Student: The target is a hydrogenase maturation protease from an unclassified Candidatus Omnitrophota organism.

Target sequence: MKTLVIGYGNTLRCDDGVGIHVAQEIEKEGFDGVEVRTCQQLHMDLVSEFGDYDRIILADASVDGEEVEMRKIRPTSQNFMASSHHLGPELLLRLSEITHFGEPELYLCMVRGRCFDYGDQLSEEAKGRARSAIGQIKNLIAEGGVTVDARS

Starting binder: SYEAFLERKLRRIKRQRREVKRQMEEMRRKGLAESPRGRALQSRYTLHTTAIELLQSLIAAARAAQ

Predicted starting complex, target first:
């Protein structure tokens, strides 16, 4: 199984950089079959690479909701219009499906931030939540990497 | 080639969008543009339009790299 982990956000906006931090920690561990990237925001061109991976895991900051939320993305049938700000993960998956670039499993891991002011450091709350998110991502990677143990 | 591969995808998506447009026009003539089916067709048209823009961008990039 080939997995791509992408952390995105703005590291100059405090906890908005937490997705990048999560991705960097995963990269430091060096899992087999896992490629890691970071960027400031997702671009539609990523869709052309969807066929290269079996699974894509997105790490992002959130402003509300659960402290850490991991969910598998499904295409939505009701609202394909992008927000005025950026492409949503649902749209990327839907685009990949109709263009036939690929059908990877797509996950979004959101880490709730506390601070989004100017600053290049994560809050202590975001660091703690990031550790939990990293654990969940590791579990997901291990689940996909598990094979039937051969006796030889 | 990768450019030819992208162009085949683009032609297919353009055909699909034309069919969606035809169905949208039929729904409009029936006064059903704002029905659940009419709105679903609008969403499909938007999705296909976005896919066309993506493919055109990728084709342009492929040509510039030659």
């Amino acid at each position: 199984m080939k997995t791509l982990v992408i952390g995105y956000g703005n590291t100059l906006r405090c906890d908005d950089g937490v997705g990048i931090h999560v991705a960097q920690e995963i990269e430091k561990e060096g899992f087999d079959g896992v490629e890691v990237r970071t960027c400031q925001q997702l671009h539609m061109d990523l869709v052309s690479e969807f066929g290269d991976y079996d699974r894509i895991i997105l790490a992002d900051a959130s402003v509300d909701g659960e402290e850490v939320e991991m969910r598998k993305i499904r295409p939505t049938s009701q609202n394909f219009m992008a927000s005025s700000h950026h492409l949503g993960p649902e749209l990327l998956l839907r685009l990949s499906e109709i263009t036939h670039f690929g059908e990877p499993e797509l996950y979004l891991c959101m880490v709730r931030g506390r601070c989004f002011d100017y600053g290049d450091q994560l809050s202590e709350e975001a660091k703690g939540r990031a550790r939990s998110a990293i654990g969940q991502i590791k579990n997901l990677i291990a689940e996909g990497g598990v094979t039937v143990d051969a006796r030889s | 080639s990768y450019e030819a591969f992208l162009e085949r995808k683009l032609r297919r998506i353009k055909r699909q969008r034309r069919e969606v447009k035809r169905q949208m026009e039929e729904m409009r003539r029936k006064g059903l543009a704002e029905s659940p089916r009419g709105r679903a067709l609008q969403s499909r048209y938007t999705l296909h339009t976005t896919a066309i823009e993506l493919l055109q961008s990728l084709i342009a990039a492929a040509r510039a790299a030659q």

Tutor: All the structures and binding outcomes here are computed predictions, not measurements.

Student: The first trial is T50->L, in the binder's second helix, where the threonine rests against the target's L95. Good or bad for binding?

Tutor: Good, by the prediction. The leucine packs against the target's L91 instead. A longer, wholly nonpolar side chain probably suits this hydrophobic patch better. This design becomes the reference, the one that further substitutions build on and are compared with.

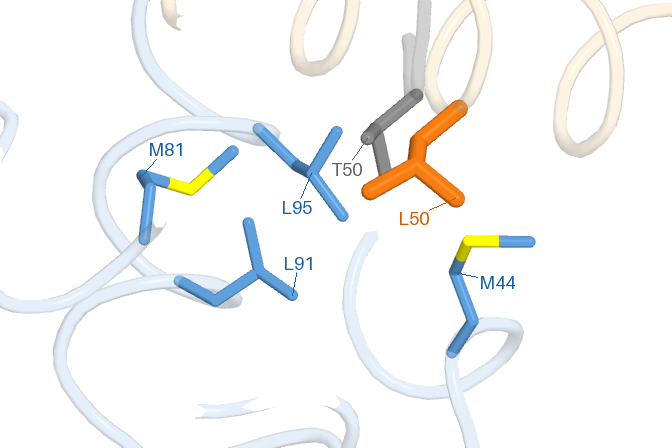
T50->L near the target's M44, M81, L91 and L95, with the old side chain gray, the new one orange and target residues blue. Throughout, dashed lines are the polar contacts of just the one model drawn; only those that persist from model to model count as bonds in the text.

Student: In the first helix, F5 only grazes the target's F101. Should I expect F5->D to boost binding?

Tutor: Yes, a boost is likely. The aspartate makes no lasting target contact, though the binder's S43 now meets the target's M81. Replacing an underused aromatic ring with a charge may suit an exposed position, but the contacts don't settle it. D5 joins the reference.

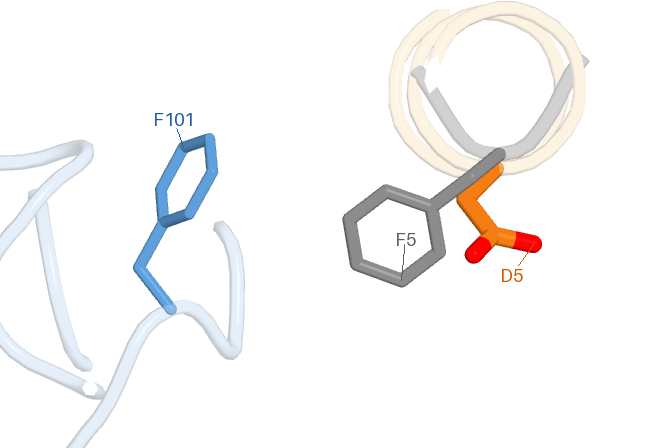
F5->D beside the target's F101.

Student: I13, also in the first helix, leans on the target's I98. Is I13->H bad news for binding?

Tutor: Yes, predicted binding suffers badly. Histidine still packs against I98 and hydrogen bonds to its backbone. However, the binder's R12 loses its own bond to that backbone, and K9 loses its hold on the target's H100 and F101. The polar ring seems to disturb its neighbours, so I13 stays.

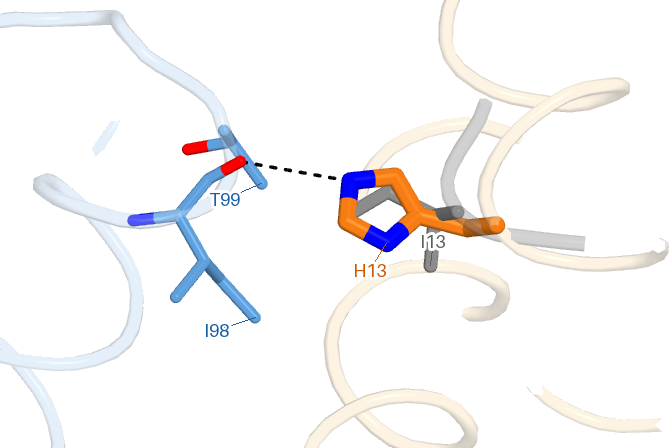
I13->H with the target's I98 and T99.

Student: Next is I13->V/R44->E/L47->A. I13 touches the target's I98. In the second helix, R44 has no steady partner, while L47 lies against the target's R94, L95 and I98. Does this make the binder weaker?

Tutor: No, it is predicted to be stronger. V13 keeps the I98 contact, E44 forms a salt bridge with R94, and A47 only brushes leucine's former partners. The binder's L55 also reaches the target's T99, while S43 leaves M81. Opposite charges pairing is an appealing explanation, but no single substitution can take the credit. All three enter the reference.

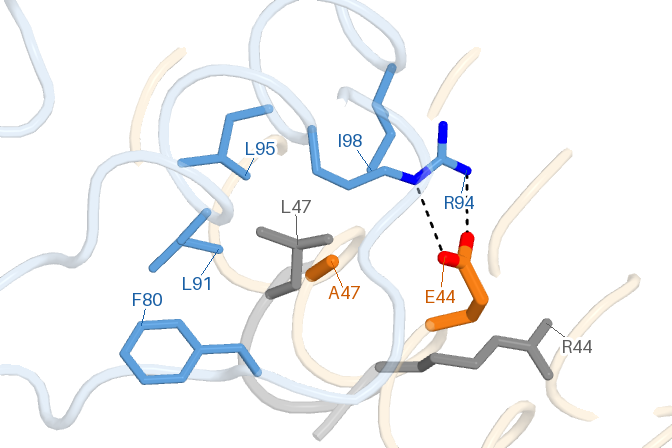
L47->A and R44->E with the target's F80, L91, R94, L95 and I98.

Student: In the second helix, A40 skims the target's Q78, S43 skims Q78 and M81, and E44 pairs with R94. Is A40->I/S43->F/E44->N good or bad for binding?

Tutor: Bad, in the prediction. I40 hardly reaches the target's S77, F43 packs against M81 and R94, and N44 hydrogen bonds to R94. The added packing may not repay the lost salt bridge, though the effects can't be separated. The reference stands.

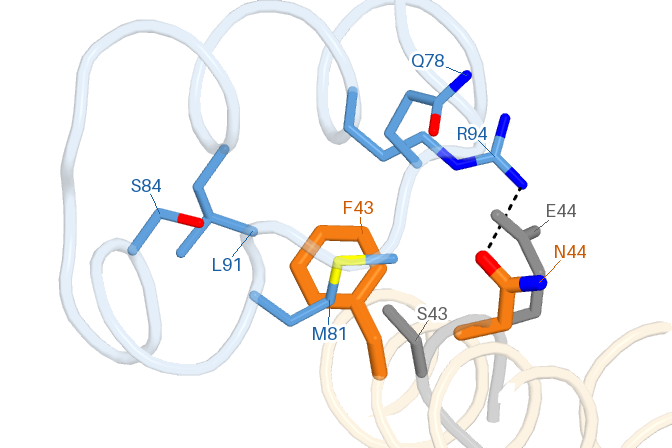
S43->F and E44->N with the target's Q78, M81, S84, L91 and R94.

Student: V13 sits against the target's I98. Should I expect a boost from V13->A?

Tutor: No, expect about the same binding. Alanine scarcely reaches I98, and the binder's R12 loses its backbone bonds to I98 and T99, while E44 gains contact with the target's S77. Position 13 apparently needs little bulk. The reference keeps valine.

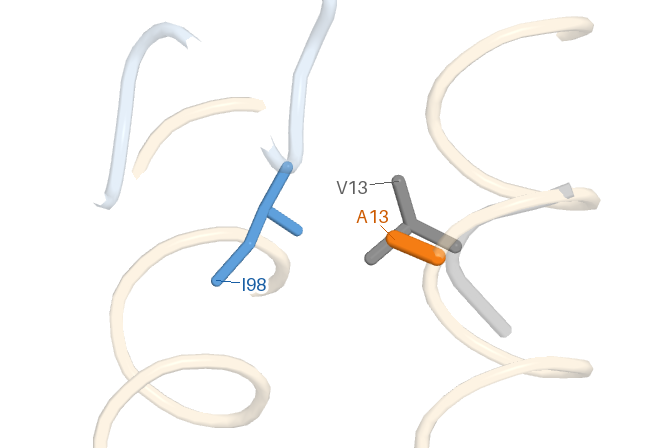
V13->A beside the target's I98.

Student: K9, in the first helix, hydrogen bonds to the backbone of the target's T99 and H100 and lies against F101. Is K9->M bad news?

Tutor: Yes, predicted binding falls sharply. Methionine preserves the F101 packing but makes neither hydrogen bond. This is where a target helix ends in a loop, and such places typically expose backbone carbonyls that welcome a positive donor. Lysine's charged tip therefore seems to be what matters, and K9 stays.

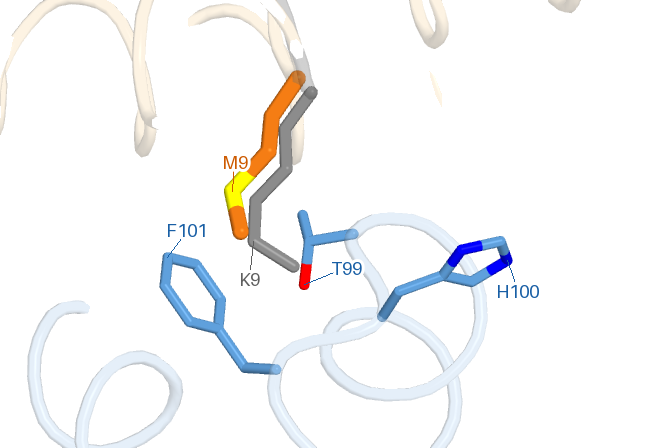
K9->M with the target's T99, H100 and F101.

Student: Consider K9->P/R12->E/L50->K. K9 holds the target's T99, H100 and F101, R12 bonds to H100 and the backbone of I98 and T99, and L50 touches L91. Does this weaken the binder?

Tutor: Yes, it is predicted to be much weaker, and it has no reliable docked position from which to read contacts. Proline can disrupt a helix, glutamate cannot donate arginine's hydrogen bonds, and lysine brings charge to a hydrophobic patch. Any could contribute, and none is kept.

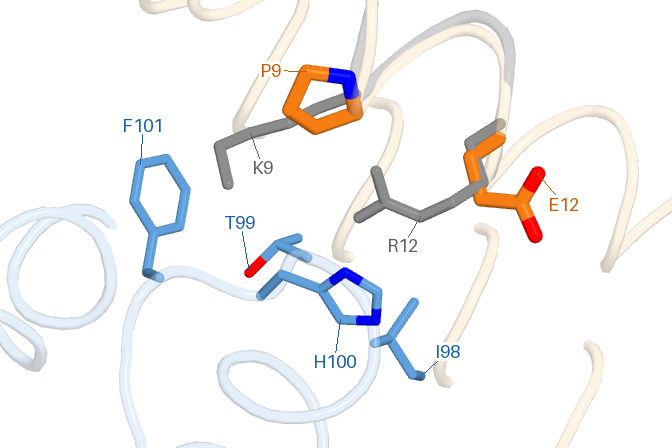
K9->P and R12->E, laid onto the earlier design's pose, with the target's I98, T99, H100 and F101.

Student: T46, in the second helix, has no regular target contact in the reference. Good or bad: T46->V?

Tutor: Neither, as predicted binding is about the same. Valine finds no steady partner either, so trading a hydroxyl for a methyl probably matters little here. T46 remains.

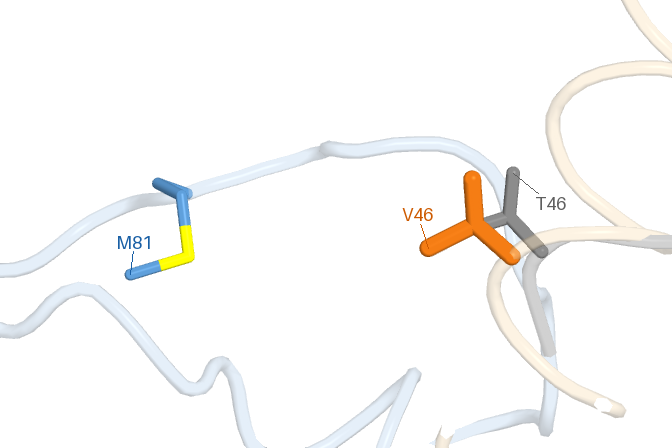
T46->V near the target's M81.

Student: The binder's L6, in the first helix, touches the target's F101, V13 touches I98, and E44 pairs with R94. Should I expect L6->F/V13->I/E44->Q to help?

Tutor: No, expect a decline. F6 still meets F101, and I13 contacts both I98 and T99, but Q44 only grazes R94 and the binder's L55 loses T99. Removing the negative charge is a plausible cause, although the larger side chains could share the blame. The reference is unchanged.

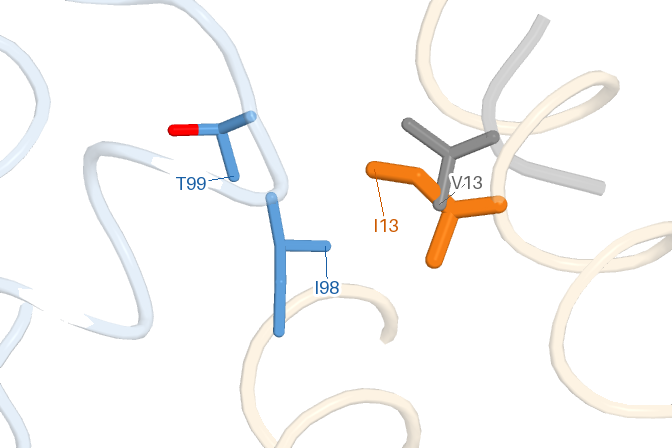
V13->I with the target's I98 and T99.

Student: What about E7->M/E44->R/A47->L? E7, in the first helix, has no stable target contact, E44 has its salt bridge, and A47 brushes the target's R94, L95 and I98. Is that bad news?

Tutor: Yes, predicted binding suffers. M7 and R44 find no steady partner. L47 packs against all three residues again, but the binder's V13 loses I98. Positions 44 and 47 are back to their starting residues, which suggests that E44 and A47 are useful as a pair, though M7 clouds the comparison. Both stay.

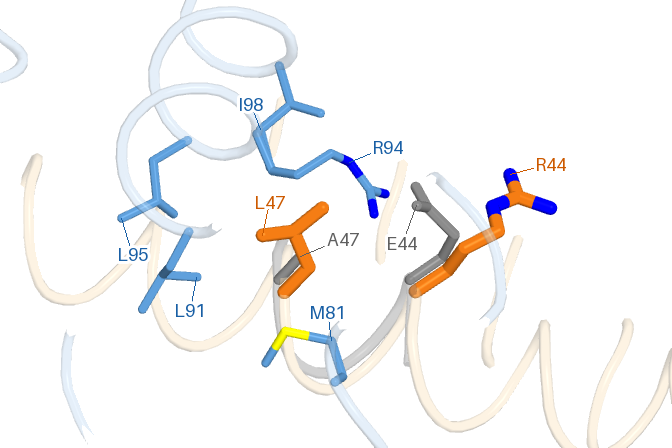
A47->L and E44->R with the target's M81, L91, R94, L95 and I98.

Student: L55, in the second helix, nestles against the target's T99 and F101. Does L55->R make the binder weaker?

Tutor: Yes, far weaker in the prediction. Arginine touches F101 and bonds to the T99 backbone, but the binder's K9 loses both backbone bonds and L6 loses F101. Arginine may be competing with K9 for the same spot, so its new bond comes at a high price. L55 stays.

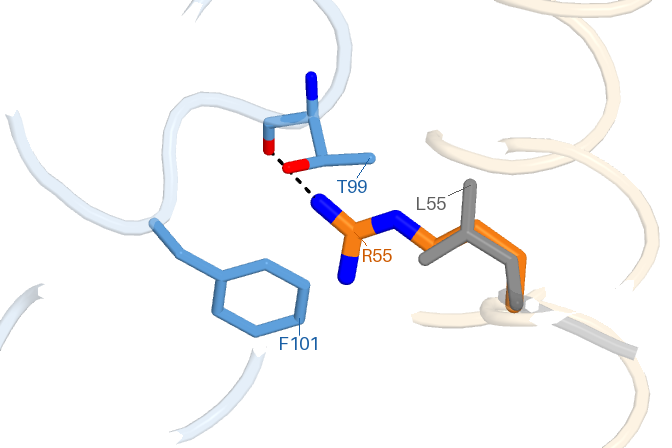
L55->R with the target's T99 and F101.

Student: Then take the opposite charge in place of that leucine on T99 and F101. Is L55->E good or bad?

Tutor: Bad, though the predicted loss is smaller than with arginine. Glutamate retains T99 but loses F101, while the binder's T46 picks up the target's M81. Since both charges do worse than leucine, this position probably needs a nonpolar side chain. Leucine is kept.

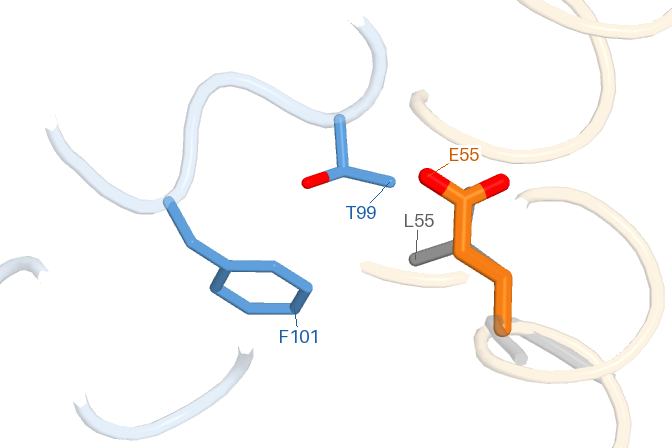
L55->E with the target's T99 and F101.

Student: L6 and K9 both touch the target's F101, K9 also bonds to the T99 and H100 backbone, and V13 touches I98. Should I expect a boost from L6->K/K9->Y/V13->L?

Tutor: No, expect a steep decline. K6 has no lasting contact, Y9 merely rests on H100, and L13 keeps I98. The binder's R12 loses its backbone bonds too. New contacts from S43 to the target's F80 and from E44 to S77 evidently don't compensate. The result fits the earlier cost of replacing K9, without isolating it. None is carried forward.

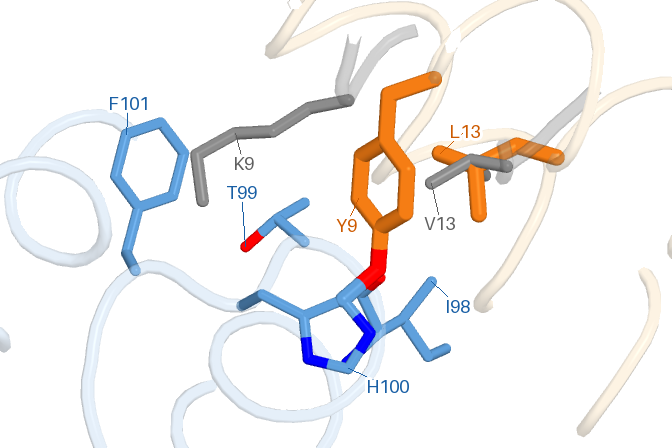
K9->Y and V13->L with the target's I98, T99, H100 and F101.

Student: L6 packs against the target's F101. Is L6->M alone bad news?

Tutor: No, the prediction is roughly neutral. Methionine makes the same contact, and a flexible nonpolar chain of similar size can probably cover the ring about as well. The reference keeps L6.

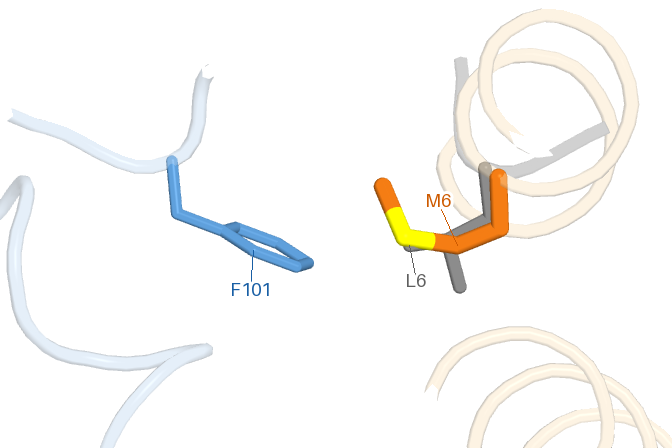
L6->M beside the target's F101.

Student: H48, in the binder's second helix, lies against the target's I98. Does H48->I weaken the binder?

Tutor: No, predicted binding is essentially unchanged. Isoleucine also packs against I98, which suggests that this contact doesn't depend on histidine's ring or polarity. H48 stays.

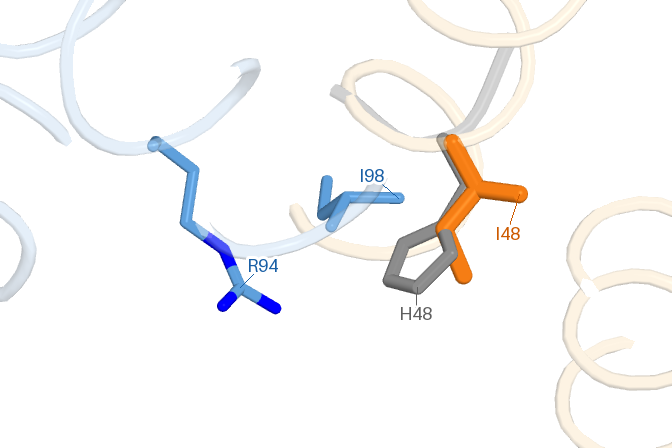
H48->I with the target's R94 and I98.

Student: L6 touches the target's F101, A47 brushes R94, L95 and I98, and L55 touches T99 and F101. Good or bad: L6->F/A47->E/L55->H?

Tutor: Very bad, by the prediction, and the binder can't be placed on the target with confidence. Glutamate may be unwelcome beside L95 and I98 despite the nearby R94, and two new rings could crowd F101. Without a dependable structure, those are guesses. The reference stands.

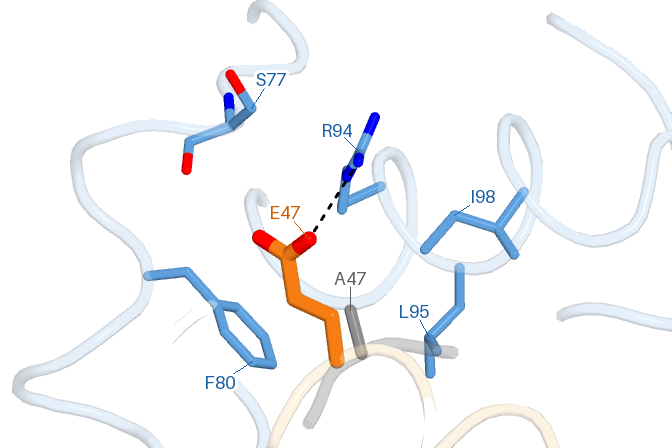
A47->E with the target's S77, F80, R94, L95 and I98.

Student: Which design comes out best overall?

Tutor: The one from the fourth trial, carrying F5->D/I13->V/R44->E/L47->A/T50->L. It is predicted to bind far better than the start, and its interface is modelled with confidence.

Final binder: SYEADLERKLRRVKRQRREVKRQMEEMRRKGLAESPRGRALQSEYTAHTLAIELLQSLIAAARAAQ

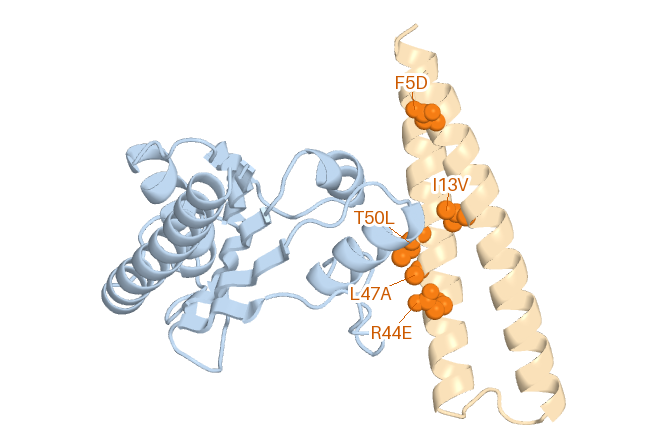
The whole final complex, with the target pale blue, the binder pale orange and side chains that differ from the start as orange spheres.

Student: So what does this target want from a binder?

Tutor: The predictions favor positive hydrogen bond donors facing the target's backbone from I98 to H100. The binder's K9 has the clearest support, with R12 bonding alongside it.

They also favor nonpolar packing, with leucine at binder position 50 against the target's L91, leucine at 55 against T99 and F101, and leucine or methionine at 6 against F101. The binder's A51 on I98, L54 on M44 and V47, and L58 on S48 and F101 extend that surface, though none of the three is varied here.

Valine or alanine suits binder position 13. Glutamate at 44, paired with the target's R94, is favored together with alanine at 47, although neither is tested alone. Away from the main contacts, aspartate is preferred to phenylalanine at 5, while 46 and 48 tolerate the nonpolar substitutions tried.

The predictions argue against removing K9's charged tip, putting histidine at 13, or placing either charge at 55. A new hydrogen bond looks like a poor trade when it displaces those that K9 and R12 already make.